User: The target is interleukin 34 from Archelosauria.

Target sequence: MQRGYVPFLYSVAVLGLAAAVPEECTIIEALQNKLTYQQRLQYMKHYFPINYTVNVQFEEVLRPSNITRLREQDVSELSLRCLWLSVNSQVLPKIRAVLLEKHPSWEYIQDLCVLFEQLDEEYEDCNQGKMDTTVWDVVEQVLTGDAGSSRKPVRPKALLDNCVKVMRMLYNESCASRSLPGQPERRQLPAHGGAIGGGN

Starting minibinder sequence: MKTELQKFIDFVLEELDPLIDGPDAKKAKKEIKSLLEKKNAEKARKLIKKYSEFDDSDEDAQAIKKDIEEFLN

The two are predicted to dock like this:
């Protein structure tokens, strides 16, 4: 019955912490602090069985080279950020689902899931009408989870490695400037005609 | 069954996946593997720098190059 106690206590704590929604760059900085090399190595490799894998869709493996190619095709930065957000919002819960709540990595992956949920609220307008059509189709496939699509085994750490490397490609200029931590201010993502990050 | 060197080489090659991801990635990782089997840390680190999509300030690149130096010392 330990499961009953632990989920109940966590639910109360989460409600107490949900008083404010942080600005996009504040969330990205929190992700960077959680996605250090040593934390990914410890929580996603050392605490997993040797050679452990999770099955994900091919489209859920979003690598730095994928971002490079899409930028060469003039895909908008809004589309790339929406793609990255959609992929990781699907992948992180898949990793969490294979862990018991008592596993030493469970809270780590749960904290990442919460940060992505918060980030998703900043990107409410990742609607299909504003993304480039190539990206729109990939995002729809990722979100629908078509059981007929091909899947591949991937190590949990590799998924987080891709997450943080792509994040740095998408946000280093807009969030790595000396903009003040915790200040609600910068919707100065790369300037495209589409509204990025909306009215935060 | 695997030697400690073989386990280390497997670890390094996994850690290179997000860093060396371009069209020459398979060739680059094969060359790096061969250099690590010969315990040539200096040339292995030079090839990682040559083929990495990220510069030397990258946290993962620095950690892997440091691990190679320490293991093959």
């Amino acid at each position: 019955m330990q499961r009953g106690y632990v989920p109940f206590l966590y639910s109360v704590a989460v409600l107490g912490l949900a008083a404010a929604v942080p600005e996009e760059c504040t969330i990205i900085e929190a992700l960077q602090n959680k996605l250090t090399y040593q934390q990914r190595l410890q929580y996603m490799k050392h605490y997993f069985p040797i050679n452990y894998t999770v099955n994900v869709q091919f489209e859920e493996v979003l690598r730095p080279s994928n971002i490079t190619r899409l930028r060469e095709q003039d895909v908008s930065e809004l589309s790339l950020r929406c793609l990255w957000l959609s992929v990781n919002s699907q992948v992180l819960p898949k990793i969490r689902a294979v862990l018991l709540e008592k596993h030493p990595s469970w809270e780590y992956i749960q904290d990442l899931c919460v940060l992505f949920e918060q980030l998703d609220e900043e990107y409410e307008d990742c609607n299909q009408g504003k993304m480039d059509t190539t990206v729109w189709d990939v995002v729809e496939q990722v979100l629908t989870g078509d059981a007929g699509s091909s899947r591949k085994p991937v190590r949990p750490k590799a998924l987080l490695d891709n997450c943080v490397k792509v994040m740095r490609m998408l946000y280093n200029e807009s969030c790595a400037s000396r903009s003040l931590p915790g200040q609600p201010e910068r919707r100065q993502l790369p300037a495209h005609g589409g509204a990025i990050g909306g009215g935060n | 069954m695997k030697t400690e060197l073989q386990k280390f080489i497997d670890f390094v090659l996994e850690e290179l996946d997000p860093l060396i991801d371009g069209p020459d990635a398979k060739k680059a990782k094969k060359e790096i593997k061969s250099l690590l089997e010969k315990k040539n840390a200096e040339k292995a680190r030079k090839l990682i720098k040559k083929y990495s999509e990220f510069d030397d300030s990258d946290e993962d690149a620095q950690a892997i190059k440091k691990d190679i130096e320490e293991f093959l010392n």

All complexes discussed here are models, and the binding outcomes drawn from them are predicted rather than measured.

What happens with L35A? The binder's L35, in helix 2, has no lasting contact with the target.

Reply: Computed binding goes up, and this design becomes the incumbent. A35 makes no lasting contact either, so the interface offers no explanation. The effect may arise within the binder's own fold.

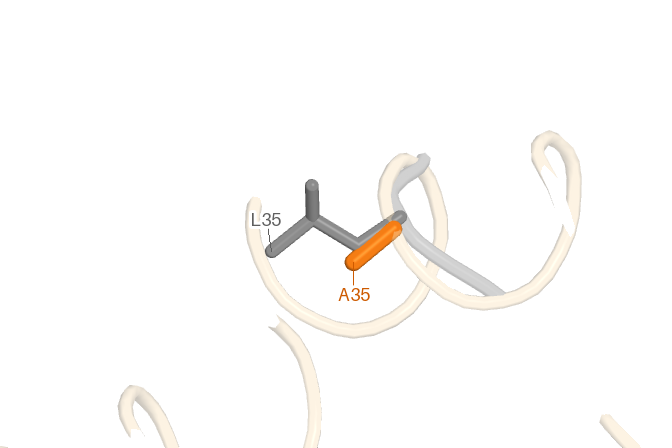
L35A is shown with the old binder overlaid on the new pose, the old side chain gray and the new one orange; target residues, blue in the close-ups, are too distant to appear. Dashes in these pictures mark polar contacts in a single prediction; the text follows the consensus of the predictions, so the two can differ.

User: With A35 in place, what about D60E? D60, in helix 4, rests against the target's Y37 and K165 and forms salt bridges with R40 and K165, close to the like-charged D161.

Reply: It scores far below the incumbent, and no reliable binding mode emerges. Glutamate keeps the charge but adds a methylene, which probably misplaces the carboxylate in a tight site.

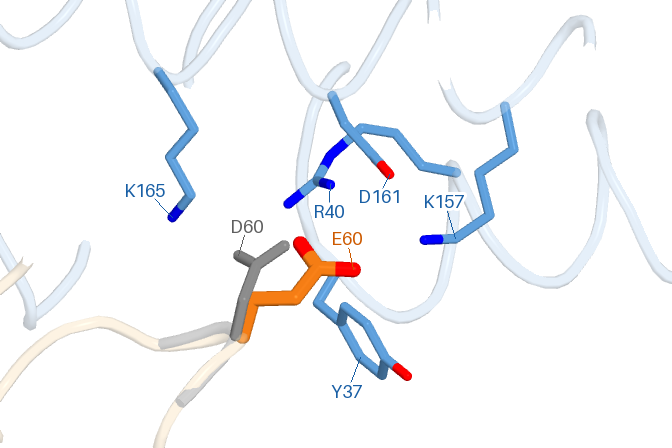
D60E is overlaid on the earlier pose, with target Y37, R40, K157, D161 and K165.

User: And A63G with D67Q? Both positions are in helix 4, where A63 sits against the target's Y37 and D67 grazes it.

Reply: The pair is expected to reduce affinity. G63 only brushes Y37, Q67 lightly touches Y37 and L41, and the binder's E59 gains a salt bridge with R168. Losing alanine's methyl group could loosen the packing, though this design cannot separate the edits.

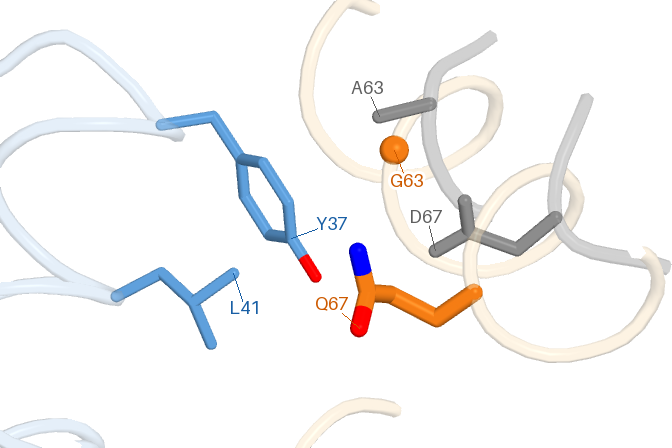
A63G and D67Q are shown with target Y37 and L41.

User: How do F11M and E59D fare together? F11, in helix 1, lies against the target's L41 and K45. E59, in helix 4, contacts T36 and Y37 and hydrogen-bonds to the Y37 backbone.

Reply: Computed binding goes down sharply. M11 has no persistent target contact, while D59 keeps its hold on Y37 and forms a salt bridge with R168. The binder's E15 loses its hydrogen bond to Y37, and its K29 comes near the target's like-charged R63. The missing aromatic ring is a plausible cause, but both edits remain suspects.

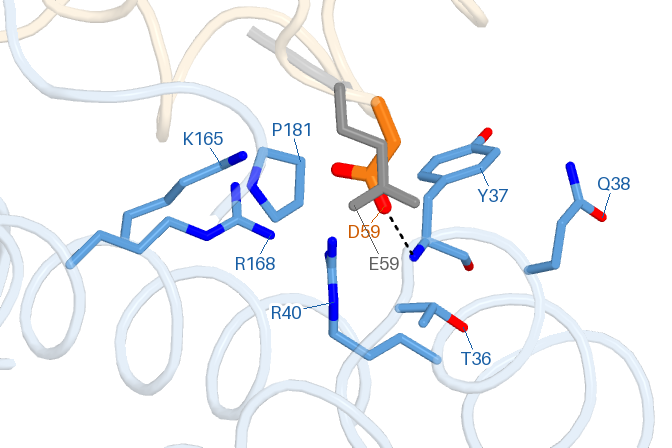
E59D is shown with target residues including T36, Y37, R40 and R168.

User: What does E53D do? E53 is a binder loop residue that skims the target's P64 and S65.

Reply: It is predicted to impair binding. D53 loses those contacts and the binder shifts, with its E59 picking up a salt bridge to R168. The shorter side chain probably cannot reach the P64 surface.

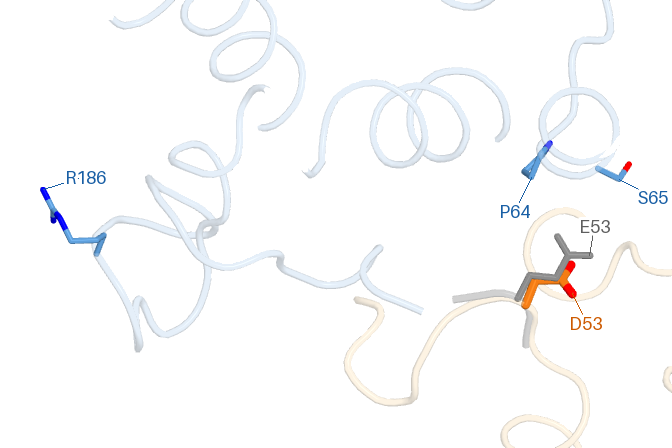
E53D is shown with target P64, S65 and R186.

User: What about I64V? The binder's I64, in helix 4, makes only slight contact with the target's Y37.

Reply: The design scores about level with the incumbent, which stays. V64 no longer reaches Y37 consistently, suggesting that this marginal contact contributes little.

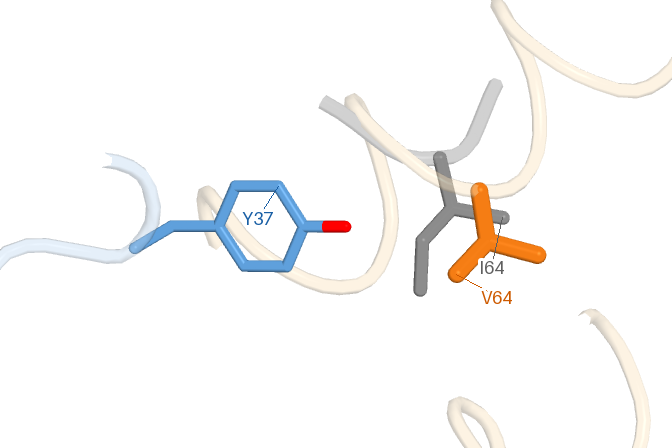
I64V is shown with target Y37.

User: And D17Q? D17, in helix 1, just brushes the target's R63.

Reply: This edit is predicted to destabilize the complex. Q17 brushes R63 too, so the contacts do not account for the drop. A negative charge near that arginine may help even without a salt bridge.

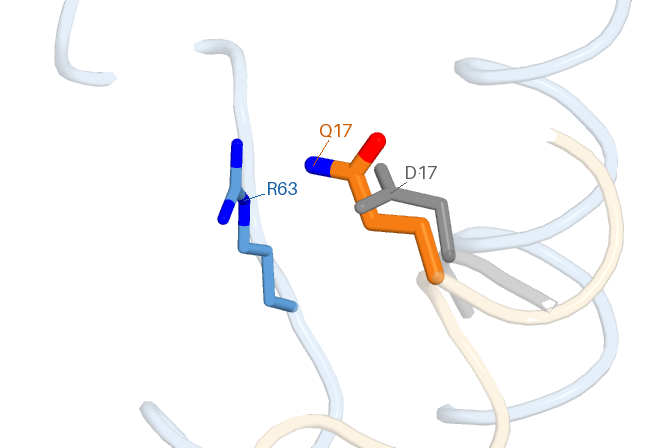
D17Q is shown with target R63.

User: What happens with A63G alone, at the binder alanine that rests on the target's Y37?

Reply: It scores far below the incumbent. G63 hardly meets Y37, the pose moves, and the binder's E15 loses its hydrogen bond to that tyrosine. New bonds from E59 to R168 and from D67 to Y37 do not compensate. Glycine likely costs both packing and helix stability. The milder loss in the earlier pair suggests that D67Q cushions it.

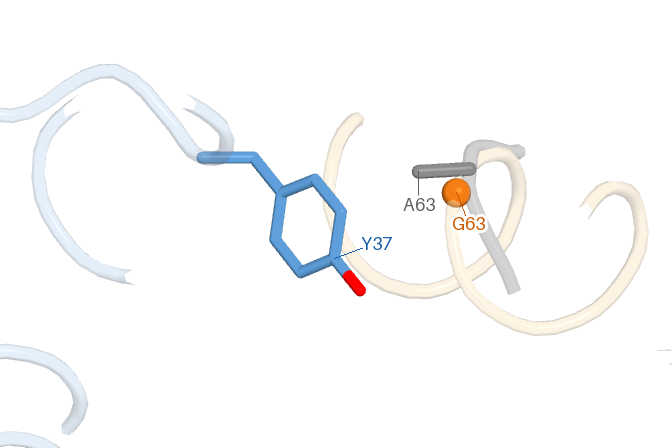
A63G is shown with target Y37.

User: How about D17W with D58S? D17 grazes the target's R63, while D58, in a binder loop, forms a salt bridge with K165 and lies against G182.

Reply: Together they are expected to reduce affinity greatly, and the model finds no dependable placement for the binder. Removing two negative charges opposite a basic surface may be responsible, as may tryptophan's bulk. The share of each edit is unknown.

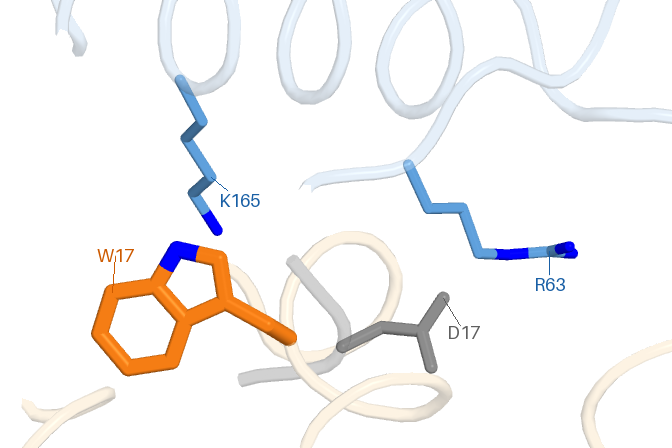
D17W is shown with target R63 and K165.

User: What about E14L? E14, in helix 1, forms salt bridges with the target's K45 and R155 and also leans on R155.

Reply: Computed binding goes down steeply, leaving no trustworthy pose. Leucine cannot pair with either positive charge, so the two salt bridges probably anchor this helix.

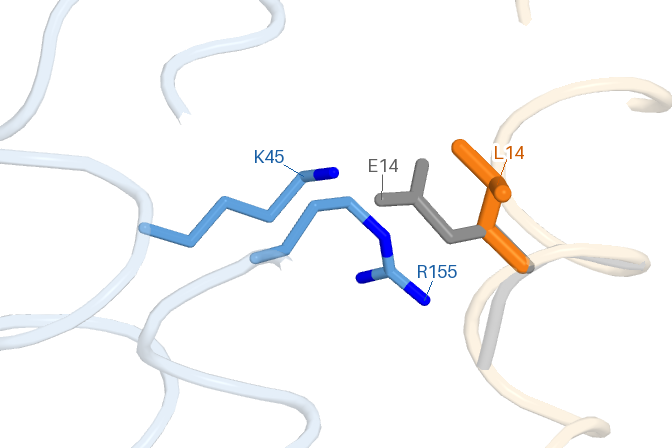
E14L is overlaid on the earlier pose, with target K45 and R155.

User: And F11Q, at the binder phenylalanine that covers the target's L41 and K45?

Reply: It is predicted to impair binding severely. Q11 makes no sustained contact and the binder shifts. Its E14 loses the salt bridge to K45, and its E15 loses its bonds to Y37 and K157. Since methionine also loses the contact here, the broad aromatic ring seems to seat helix 1 so that its acidic residues meet their partners.

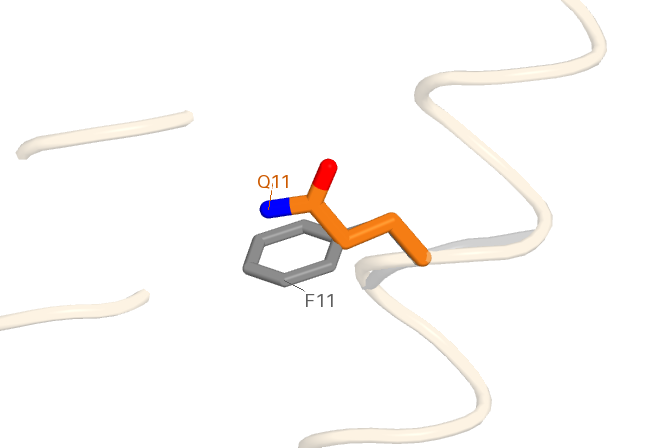
F11Q is shown with the old binder overlaid on the new pose and no target residue near enough to draw.

User: What do F54E and S57H do? In the binder's loop, F54 nestles against the target's P64, K165, M169 and P184, and S57 lightly touches G182 and Q183.

Reply: The design scores far below the incumbent and adopts a different pose. E54 forms a salt bridge with the target's R63, contacts P64 and hydrogen-bonds to S65, while H57 has no stable contact. A carboxylate probably suits the largely nonpolar F54 site poorly, although S57H may contribute.

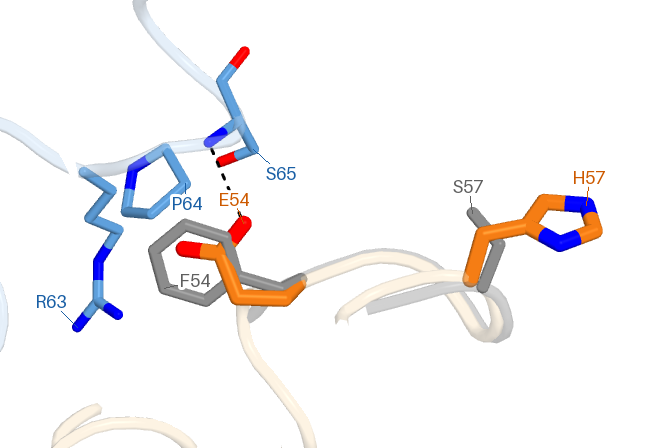
F54E and S57H are shown with the old binder overlaid on the new pose, beside target R63, P64 and S65.

User: How does D21Y fare? D21, in a binder loop, touches the target's R63 and S65, with a salt bridge to the first and a hydrogen bond to the second.

Reply: Computed binding is essentially unchanged, and the incumbent stays. Y21 gives up the polar bonds and lies against P64 and S65. The ring's packing may roughly replace what is lost.

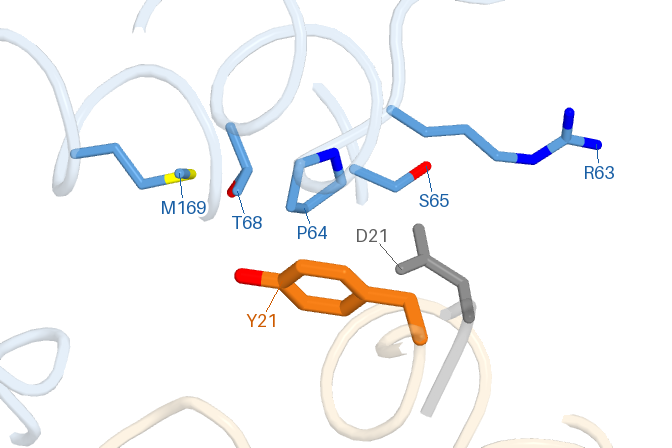
D21Y is shown with target R63, P64, S65, T68 and M169.

User: What about E59D alone? The binder's E59 sits against the target's T36 and Y37 and hydrogen-bonds to the Y37 backbone.

Reply: It is expected to enhance affinity, and the new incumbent carries L35A and E59D. D59 drops the T36 contact but keeps both interactions with Y37, and the binder's E15 is no longer close to the like-charged D161. A shorter side chain may make the same hydrogen bond with less flexibility to lose. This also points to F11M as the harmful edit in the earlier pair.

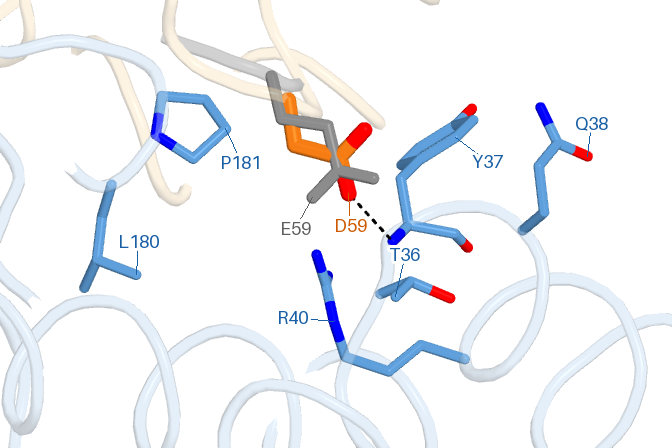
E59D is shown with target residues including T36, Y37, Q38 and R40.

User: And D55E with A63L? The binder's loop residue D55 rests on the target's G182 and hydrogen-bonds to the Q183 backbone, near the like-charged E185. The binder's A63 lies against Y37.

Reply: The pair is predicted to destabilize the complex greatly, and no binding mode is well defined. Leucine may crowd Y37, or glutamate may overshoot the backbone hydrogen bond. The two effects cannot be told apart.

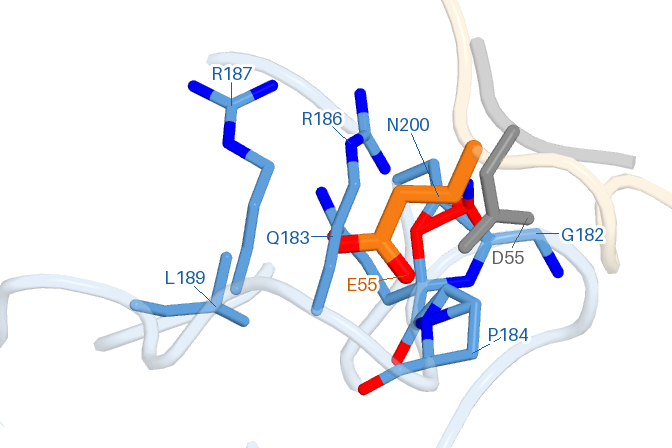
D55E is overlaid on the earlier pose, with target residues including G182, Q183, P184 and R186.

User: What does P18A do? P18, in helix 1, sits against the target's D161.

Reply: It scores below the incumbent. A18 still meets D161, and the binder gains contacts from F11 to K45, from the D17 backbone to R63 and from D59 to R40. These do not explain the loss, but proline may give the helix a shape that suits this surface.

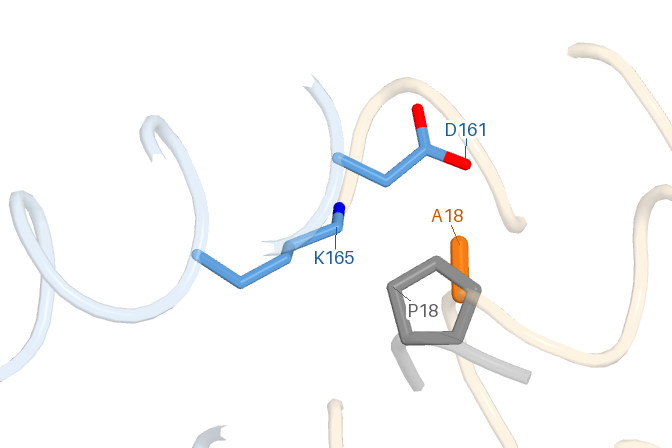
P18A is shown with target D161 and K165.

User: How about D55H with A63L? Again, the binder's D55 contacts the target's G182 and Q183 backbone, and its A63 contacts Y37.

Reply: Computed binding goes down drastically, with no credible pose. Both pairs share A63L, which makes crowding at Y37 a reasonable suspicion. Both also remove D55, however, so neither position can be singled out.

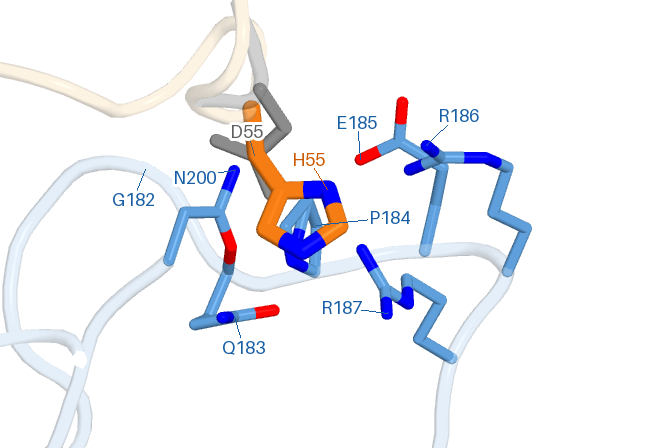
D55H is overlaid on the earlier pose, with target residues including G182, Q183, P184 and E185.

User: What happens with E53M and D67Q? The binder's E53 skims the target's P64, and its D67 skims Y37.

Reply: The pair is predicted to improve binding and becomes the incumbent. M53 settles against P64, and its backbone hydrogen-bonds to that of the target's E185. Q67 still only grazes Y37. A long nonpolar side chain plausibly suits the proline surface, consistent with the loss seen for short, charged aspartate. Neither edit is tested alone, so the credit stays with the pair.

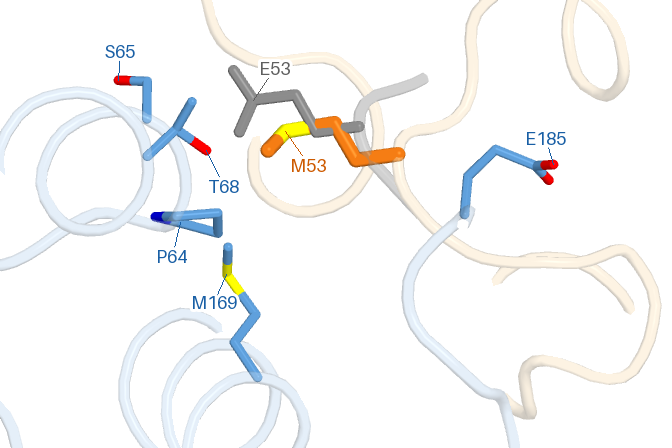
E53M is shown with target P64, S65, T68, M169 and E185.

User: Which design is best overall, and what does this target want from a binder?

Reply: The best carries L35A, E53M, E59D and D67Q. It scores far above the starting design, and its interface is modeled with confidence.

Final sequence: MKTELQKFIDFVLEELDPLIDGPDAKKAKKEIKSALEKKNAEKARKLIKKYSMFDDSDDDAQAIKKQIEEFLN

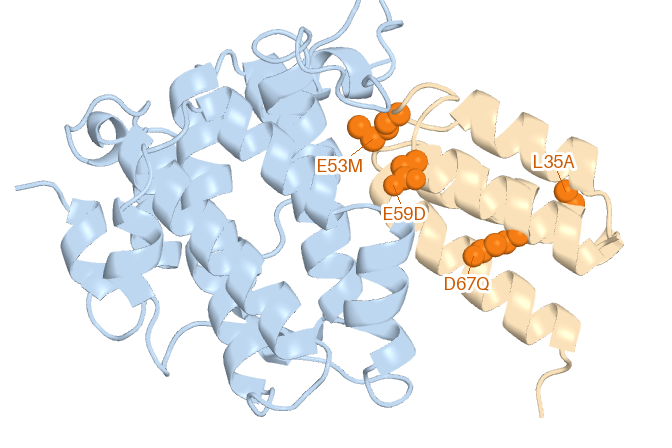
The final complex is shown with the target pale blue, the binder pale orange and the side chains that differ from the start as orange spheres.

The predictions favor precisely placed acidic residues against the target's basic surface. The binder's E14 pairs with K45 and R155, and its D60 pairs with R40 and K165, where even glutamate is a poor substitute. E15 with K157 and D58 with K165 and R168 extend this network, though neither is tested alone.

Around the target's Y37, they favor short side chains: aspartate at binder position 59 for the backbone hydrogen bond, and alanine at 63 for packing. Nonpolar groups support the charges, with F11 near L41 and K45, P18 against D161, and F54 against K165, M169 and P184. M53 against P64 and Q67 are favored as a pair, as is A35 on its own, away from the interface. Binder positions 21 and 64 tolerate tyrosine and valine, respectively.

The predictions argue against removing the charge at binder positions 14 or 17, lengthening D60, shortening the side chain at 53, replacing the rings at 11 or 18, or putting glycine at 63. On the weaker evidence of paired edits, they also discourage a charge at 54, a bulky residue at 63, and replacing D55 or D58.